# Fitting an antibody Fv to a CENP-V/GFA domain

How does an antibody grip a surface that mixes carboxylates, exposed backbone and small nonpolar patches? Every polar group it buries gives up water and needs a well-placed partner in return. That is the problem posed by this site on a CENP-V/GFA domain-containing protein from Pseudomonadota.

Target sequence: MAITGGCLCGAVRFAIEAEAPIGVRQCWCRVCQRLGAGSGTVNAIFASEAVTVSGPLTDYVSTADSGSVMHRRFCARCGTPVFSEAEPRPHQIVVRAGTLDDPELAPPGAVIWTKSAPSWACFDPSLPLIEGQAPPAAS

Starting Fv: VH: QVQLVQSGAEVKKPGSSVKVSCKASGGTSTNYYIHWVRQAPGQGLEWIGRIDIDSGYTNYNQKFKGRATITADKSTSTAYMELSSLRSEDTAVYYCARGKGSTSTSLLYWGQGTLVTVSS VL: QIQLTQSPSSLSASVGDRVTITCSASSSIDVLYWYQQKPGKAPKAWIYYTNKLESGVPSRFSGSGSGTDYTLTISSLQPEDFATYYCQQSYSFPLTFGGGTKVEIK

Folding the sequences together gives this model.
């Protein structure tokens, strides 16, 4: 019924009224490499309306190469990245799969931005490998 | 249950400013935007802007940029909208509203509205 | 900015009639929202994500559409459905609303 998760220190908690993500991707763009301490991020897409959250989040606002204003939210106490939100797509929110209480709920369906990955990166060869941005997730 | 309660009606002269408050309470989410929407008598709805109650980040309808200032006090869960250089066409009911989630712009919860009348 | 054009601006219909309200976007969007507003009251969220009913909305209401063209339908109009209905997009800023459709009972 509800998918749950939170940050490393437990100060940020969230609940998601969904059975599964809309889509899951592992991203190797340079932003995701910085957020994921080198190995990119695994990004689980949910409907924004389904997510409720409590606790101290900090919002880092930036403009992506596409021109989209991006919000990257992380725990103000421990720094764990939790959400990513694009202003052009306010009905969807990205949850960092590592924050899920059950990470098995977010297996990647593709690896994206592989052209930016360092030469030492390893990918699951059974997944679609996309050099750049993936098509939008189907709702 | 989420509730949004706004300050009372205001009567203002042209050229002055008004500041309307919106106090949020209830619910389990602490990360959300408060939006401001106005409605002139007999007219439709017009979005003024929004504020992230946590970070203070704002977005404005360009029409109101330079006249509208949206602020928040996180400690009291209160958002404010100030409109300066008032004109008669600014007479309207001003609503605050919020969605369910963090960047949601589906306006699920609405305040009761604050009538601002601008007359000489 | 994305302009939303609602049609008709007003209508009168009898109890039991099927009523259809259209909302046309100036450019393609992904989803649409609908609000019901009764005189002297704040708008109420009515339909979200184009076709999903908010809690408490009677099943005689439905929404549909894609791209630039969206509809709200009342399958059998009831006296309590007398209201003005507004569509809203949030695909791009500024958020915009349609001009409203006032539904009156004959």
């Amino acid at each position: 019924m509800a998918i749950t998760g939170g940050c490393l220190c437990g100060a940020v908690r969230f609940a998601i009224e969904a059975e599964a993500p809309i889509g899951v991707r592992q991203c190797w763009c340079r932003v995701c490499q910085r957020l994921g301490a080198g190995s990119g991020t695994v990004n689980a897409i949910f409907a924004s309306e389904a997510v409720t959250v409590s606790g101290p989040l900090t919002d880092y606002v930036s403009t992506a190469d596409s021109g989209s204003v991006m919000h990257r939210r992380f725990c103000a106490r421990c720094g764990t990245p939790v959400f990513s939100e694009a202003e052009p797509r306010p009905h969807q929110i990205v949850v960092r799969a590592g924050t899920l209480d059950d990470p098995e709920l977010a297996p990647p369906g593709a690896v994206i931005w592989t052209k930016s990955a360092p030469s030492w990166a390893c990918f699951d060869p059974s997944l679609p490998l996309i050099e750049g941005q993936a098509p939008p997730a189907a709702s | 249950q989420v509730q949004l309660v706004q300050s009372g009606a205001e009567v203002k002269k042209p050229g002055s400013s008004v500041k309307v408050s919106c106090k949020a309470s209830g619910g389990t989410s602490t990360n959300y935007y408060i939006h401001w929407v106005r409605q002139a008598p007999g007219q439709g709805l017009e979005w003024i802007g929004r504020i992230d109650i946590d970070s203070g980040y704002t977005n404005y309808n360009q029409k109101f940029k330079g006249r509208a200032t949206i602020t928040a006090d996180k400690s009291t869960s209160t958002a404010y909208m100030e409109l300066s250089s008032l004109r008669s066409e600014d007479t309207a009911v001003y609503y605050c509203a919020r969605g369910k989630g963090s960047t949601s712009t589906s306006l699920l919860y609405w305040g009761q509205g604050t009538l601002v009348t601008v007359s000489s | 900015q994305i302009q939303l054009t609602q049609s008709p601006s007003s209508l009168s219909a009898s109890v039991g009639d099927r009523v259809t309200i259209t909302c046309s976007a100036s450019s393609s969007i992904d989803v649409l929202y609908w609000y019901q507003q009764k005189p002297g009251k704040a708008p109420k969220a009515w339909i979200y994500y184009t076709n999903k009913l908010e809690s408490g909305v009677p099943s005689r209401f439905s929404g549909s559409g894609s791209g630039t063209d969206y509809t709200l339908t009342i399958s059998s109009l009831q006296p309590e459905d007398f209201a003005t209905y507004y569509c809203q997009q949030s695909y791009s800023f500024p958020l915009t609303f349609g001009g409203g459709t006032k539904v009156e009972i004959k």

All structures and binding changes here are computed, and none is confirmed by measurement. Binder residues carry H: (heavy) or L: (light) and are numbered sequentially along each chain; target residues have no prefix. Each variant is built on the running best and compared with it.

## H:S106R

Predicted binding under H:S106R is impaired. The CDR-H3 serine only grazes E49, and the arginine variant cannot be placed reliably. Arginine beside glutamate looks attractive, but this position may lack room for a long side chain.

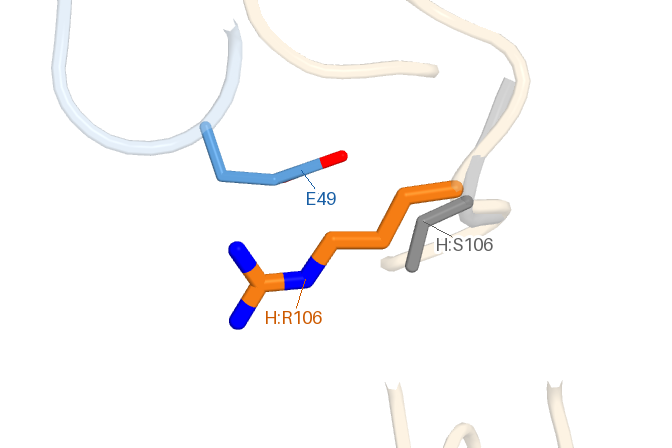
H:S106R near E49, laid onto the earlier pose, with the old side chain gray, the new one orange and the target blue. In every panel, a dashed line is a polar contact in that particular model; the description keeps to bonds found in a majority of the models.

## H:G101H

For binding, H:G101H is predicted to be detrimental. This CDR-H3 glycine lightly contacts S48 and V51, while histidine yields no dependable pose. A ring may crowd the target or restrict a backbone shape that glycine allows.

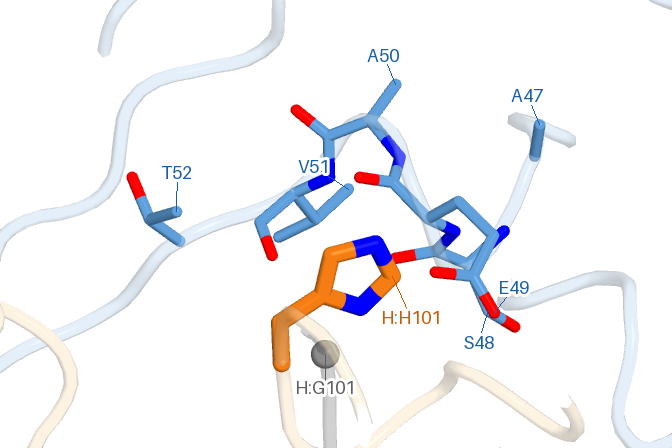
H:G101H laid onto the earlier pose, beside target residues A47 to T52.

## H:T103S

H:T103S greatly strengthens modelled binding. In CDR-H3, threonine rests against E85, whereas serine hydrogen-bonds to it. Removing the methyl plausibly lets the hydroxyl turn toward the carboxylate in this setting. Elsewhere, H:S102 gains a hydrogen bond to the V53 backbone and H:T28 a backbone hydrogen bond with S54, while H:N31 leaves L57. The mutation is carried forward.

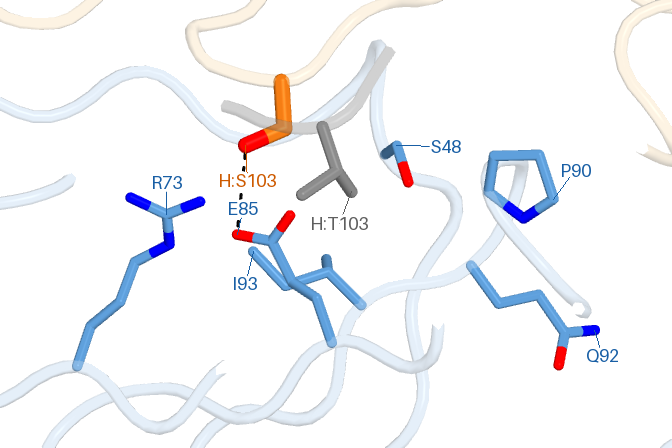
H:T103S with target residues S48, E85 and I93.

## L:Y91D

The L:Y91D variant is predicted to bind more tightly than the running best. The CDR-L3 tyrosine packs against the target's H91 and makes a backbone hydrogen bond with it; aspartate keeps only the packing. L:F93 also regains contact with E87. A carboxylate may suit the neighbouring histidine, although no salt bridge appears. The mutation is kept.

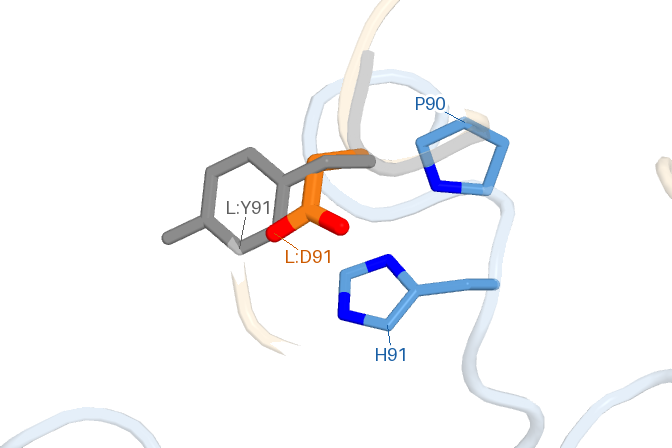
L:Y91D beside target residues P90 and H91.

## L:S90G

With L:S90G, the modelled binder appears to bind much less tightly. The CDR-L3 serine pairs its backbone with that of target H91, while glycine merely brushes P90 and H91. The heavy chain is affected too: H:G101 loses its backbone bond to E49, though H:Y33 gains a hydrogen bond to E85. Added flexibility may alter how this particular Fv seats.

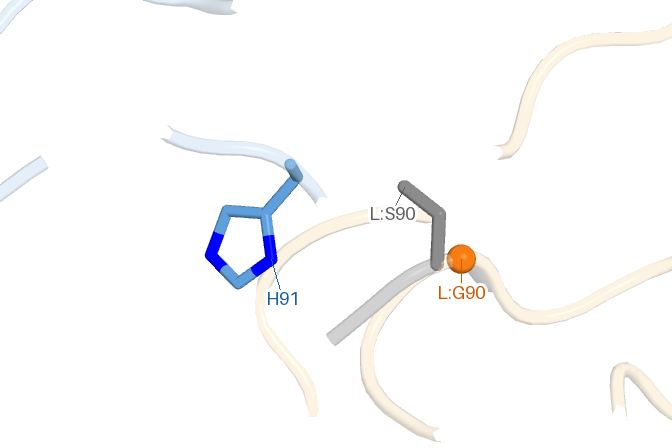
L:S90G beside target H91.

## L:F93L

Predicted binding with L:F93L worsens. The CDR-L3 phenylalanine lies across E87 and P90, but leucine reaches only P90, suggesting that the broad ring covers this loop better. The hydrogen bond from H:S102 to V53 also disappears.

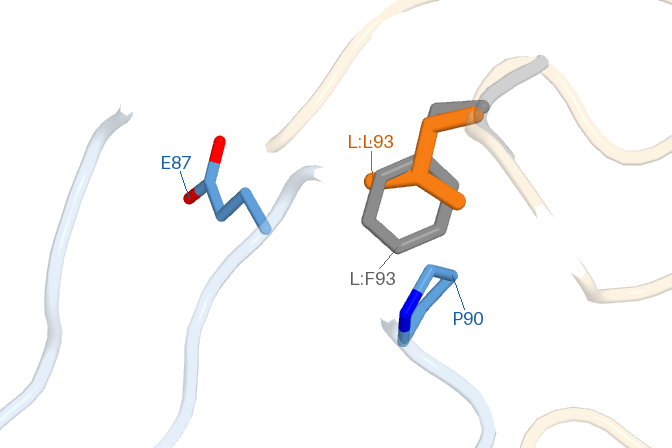
L:F93L with target residues E87 and P90.

## H:S104Q

Computed binding under H:S104Q is severely impaired. Serine sits against E49, whereas glutamine lies against E85 and P90. H:N31 loses its hydrogen bond to G55, as does H:Y57 to E87. The longer side chain seems to redirect CDR-H3 at a cost that its new contacts do not repay.

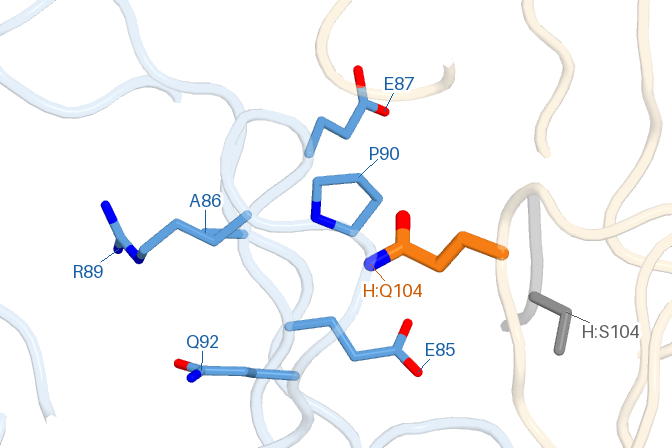
H:S104Q near E85, E87 and P90, with the old binder laid onto the new pose.

## H:S55L/L:S90Y

For predicted binding, H:S55L/L:S90Y is highly detrimental. H:S55 in CDR-H2 skims D59, and L:S90 shares a backbone hydrogen bond with target H91. With both enlarged, no reliable pose emerges. Crowding is plausible, but neither mutation can be singled out.

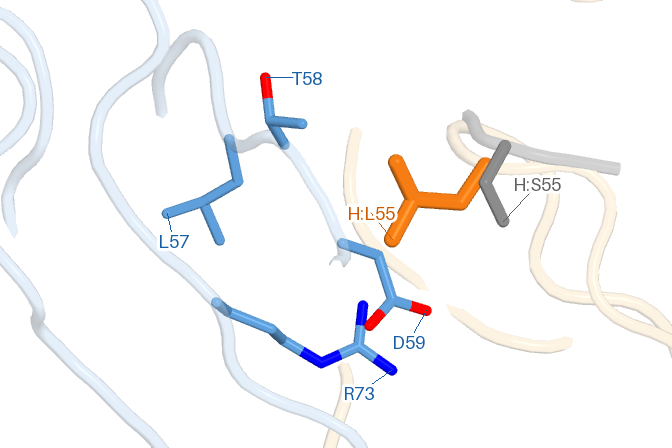
H:S55L laid onto the earlier pose, near L57, D59 and R73.

## L:F93R

L:F93R sharply weakens modelled binding. Phenylalanine covers E87 and P90, while the arginine variant has no well-defined placement. Together with the leucine result, this suggests that a flat aromatic face serves better here than a charge complementary to E87.

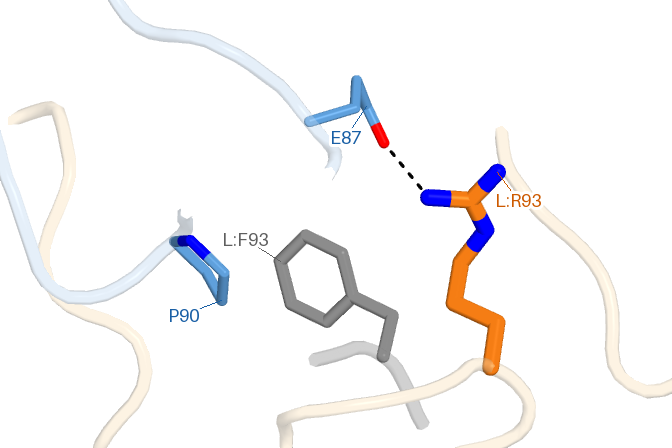
L:F93R with target residues E87 and P90.

## H:S29F/L:S90G

The H:S29F/L:S90G variant is expected to bind more tightly than the running best. H:S29 in CDR-H1 hydrogen-bonds to the V53 backbone, whereas phenylalanine finds no lasting target contact. L:G90 again gives up the backbone bond to H91. H:N31 gains packing against S54, and L:E54 approaches the like-charged E49.

These contacts do not explain the gain. Since L:S90G alone fares badly on the same parent, H:S29F makes the difference in this pairing, perhaps by reshaping CDR-H1. Its effect without the glycine is unknown. Both mutations are carried forward.

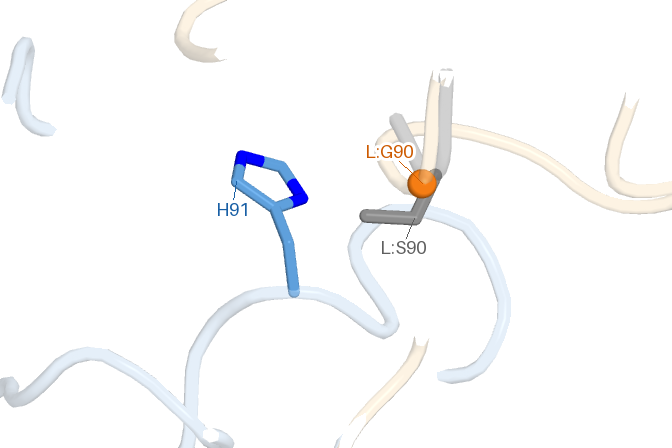
The L:S90G mutation of this pair, beside target H91.

## H:S103T

With H:S103T, the binder appears in the model to bind about as tightly. The restored threonine gives up the bond to E85, but hydrogen-bonds to the S48 backbone and packs against S48 and I93. These contacts may compensate, so serine's earlier advantage seems to depend on the surrounding sequence. Serine stays.

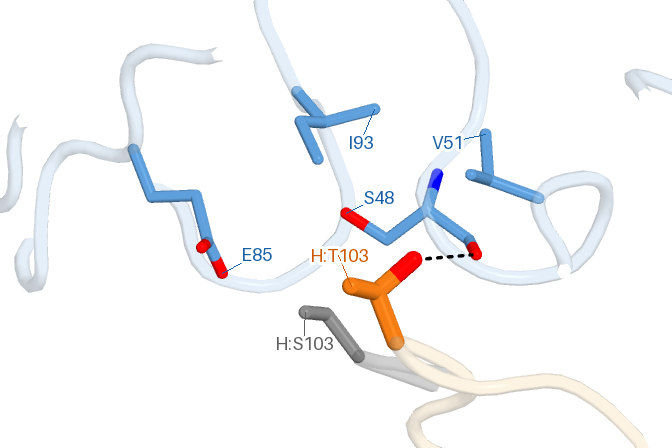
H:S103T among target residues S48, V51, E85 and I93.

## H:K100Q/H:S106Y

Predicted binding with H:K100Q/H:S106Y worsens greatly. In the running best, H:K100 forms a salt bridge with E17 and H:S106 hydrogen-bonds to E49. The double variant cannot be positioned with confidence. Lost charge, added bulk or both could unsettle CDR-H3.

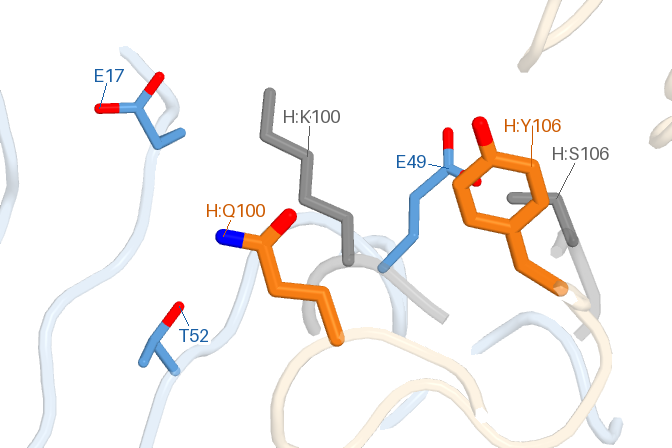
H:K100Q/H:S106Y with target residues E17, E49 and T52.

## L:Y33I

Modelled binding under L:Y33I is preserved. The CDR-L1 tyrosine has only marginal contact with E49, and isoleucine makes no persistent target contact. L:V31 now meets H91, and L:E54 no longer lies close to E49. The ring seems to contribute little, and the running best is unchanged.

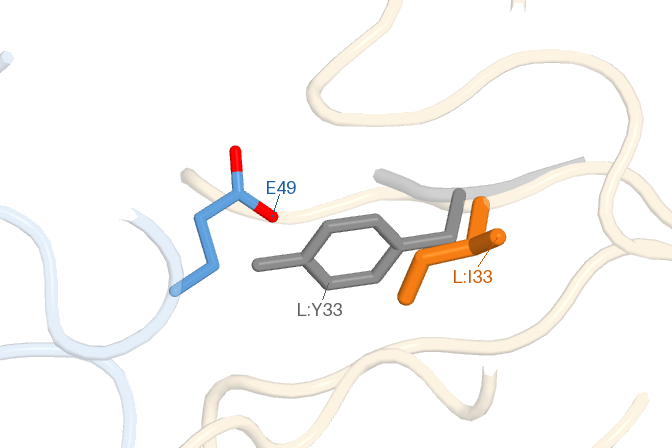
L:Y33I near target E49.

## H:Y57R

For binding, H:Y57R is predicted to be neutral. The CDR-H2 tyrosine lies against V61, H71 and E87 and hydrogen-bonds to E87; arginine retains only the V61 contact. The contacts leave this tolerance unexplained, although general attraction to nearby carboxylates might offset the losses. Tyrosine is retained.

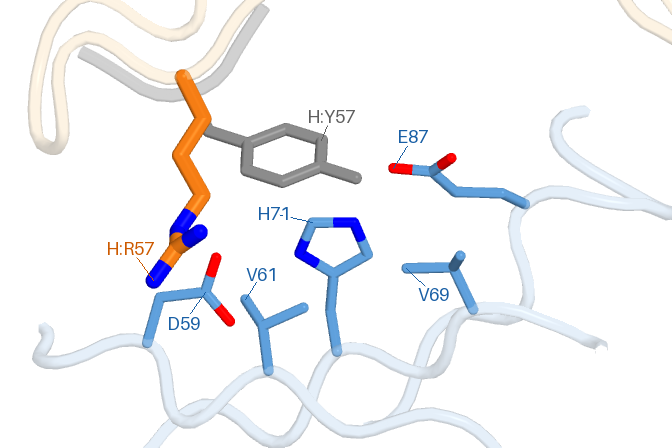
H:Y57R with target residues D59, V61, H71 and E87.

## H:S102A

H:S102A greatly weakens computed binding. This CDR-H3 serine pairs backbone to backbone with V51 and offers its hydroxyl to the V53 backbone. Alanine barely reaches V53, and H:N31 trades V53, S54 and G55 for L57. The hydroxyl probably helps hold the loop in register with the target strand.

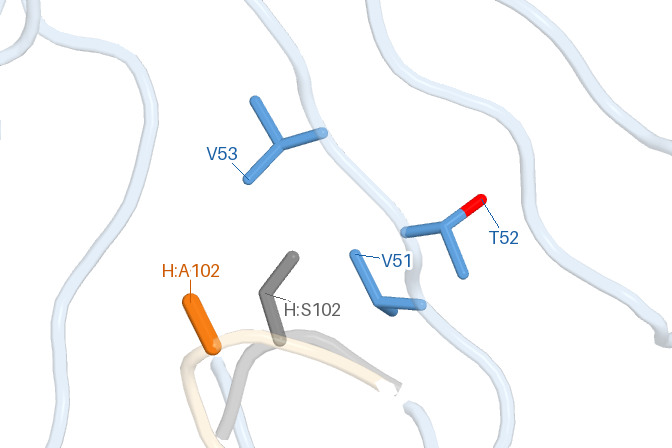
H:S102A beside target residues V51, T52 and V53.

## H:Y33H/H:S102T

The H:Y33H/H:S102T variant is predicted to bind far less tightly than the running best. In CDR-H1, histidine loses the tyrosine's hydrogen bond to R73 and only skirts R73 and E85. H:T102 keeps the V51 backbone pairing, but bonds to S48 instead of V53 and presses against V51 and I93.

The pose shifts, breaking the H:K100 salt bridge to E17 and the H:S103 bond to E85. Histidine's shorter reach or threonine's extra methyl could be responsible; the pair does not separate them.

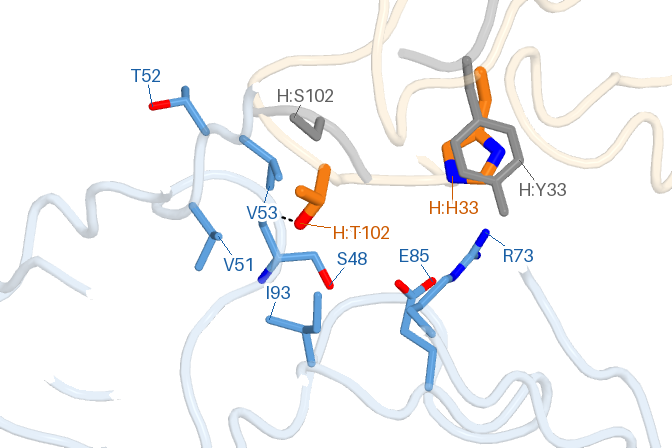
H:Y33H/H:S102T with target residues S48, V51, V53, R73 and E85.

## H:Y32Q

With H:Y32Q, the modelled binder appears to bind much less tightly. The CDR-H1 tyrosine only grazes T52, and glutamine holds no stable contact. Yet the pose moves: H:N31 loses S54 and G55, H:T30 bonds to G55 instead, and H:Y57 loses its hydrogen bond to E87. The ring may brace the loop so that its neighbours can engage.

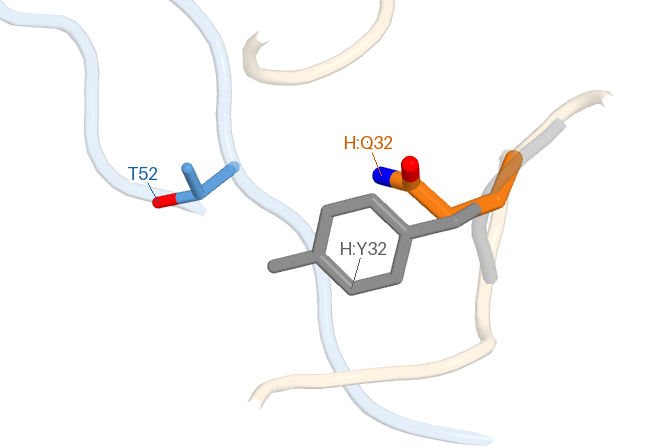
H:Y32Q near target T52.

## The resulting design

The best design overall carries H:S29F/H:T103S/L:S90G/L:Y91D and is predicted to bind far more tightly than the starting Fv, with a confidently modelled interface.

Final sequence: VH: QVQLVQSGAEVKKPGSSVKVSCKASGGTFTNYYIHWVRQAPGQGLEWIGRIDIDSGYTNYNQKFKGRATITADKSTSTAYMELSSLRSEDTAVYYCARGKGSSSTSLLYWGQGTLVTVSS VL: QIQLTQSPSSLSASVGDRVTITCSASSSIDVLYWYQQKPGKAPKAWIYYTNKLESGVPSRFSGSGSGTDYTLTISSLQPEDFATYYCQQGDSFPLTFGGGTKVEIK

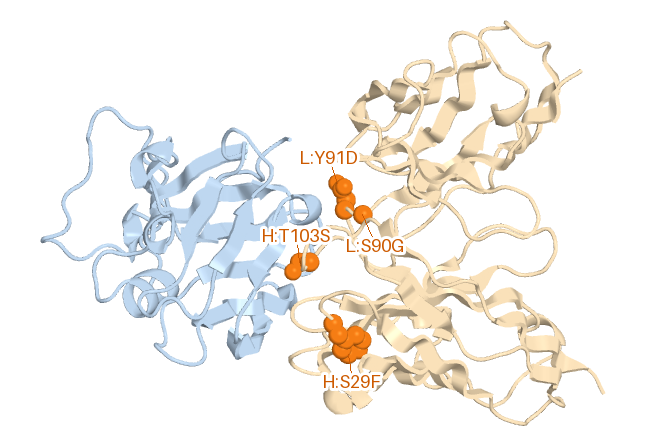
The final complex, with the target pale blue, the binder pale orange and side chains that differ from the start as orange spheres.

## What this target wants from a binder

The predictions favor a CDR-H3 with small residues lying along the target backbone. H:G101 pairs with E49, and H:S102 with V51 and V53. Serine suits H:104 and H:106 beside E49, while H:103 accepts serine or threonine in the final setting. H:K100 adds a salt bridge to E17, though its contribution is not isolated.

Around that loop, H:N31 meets V53 to G55, H:Y33 and H:D52 engage R73, and L:D30 and L:D91 lie against H91. Aromatic rings are favored at L:93, over P90, and at H:32, despite its slight contact. Glycine at L:90 is favored only alongside H:F29. H:57 tolerates arginine, and L:33 isoleucine.

The predictions argue against enlarging H:G101, H:S104 or H:S106, removing the H:S102 hydroxyl, and adding arginine merely because a glutamate is near. On this surface, they favor close fit and well-placed hydrogen bonds over extra positive charge.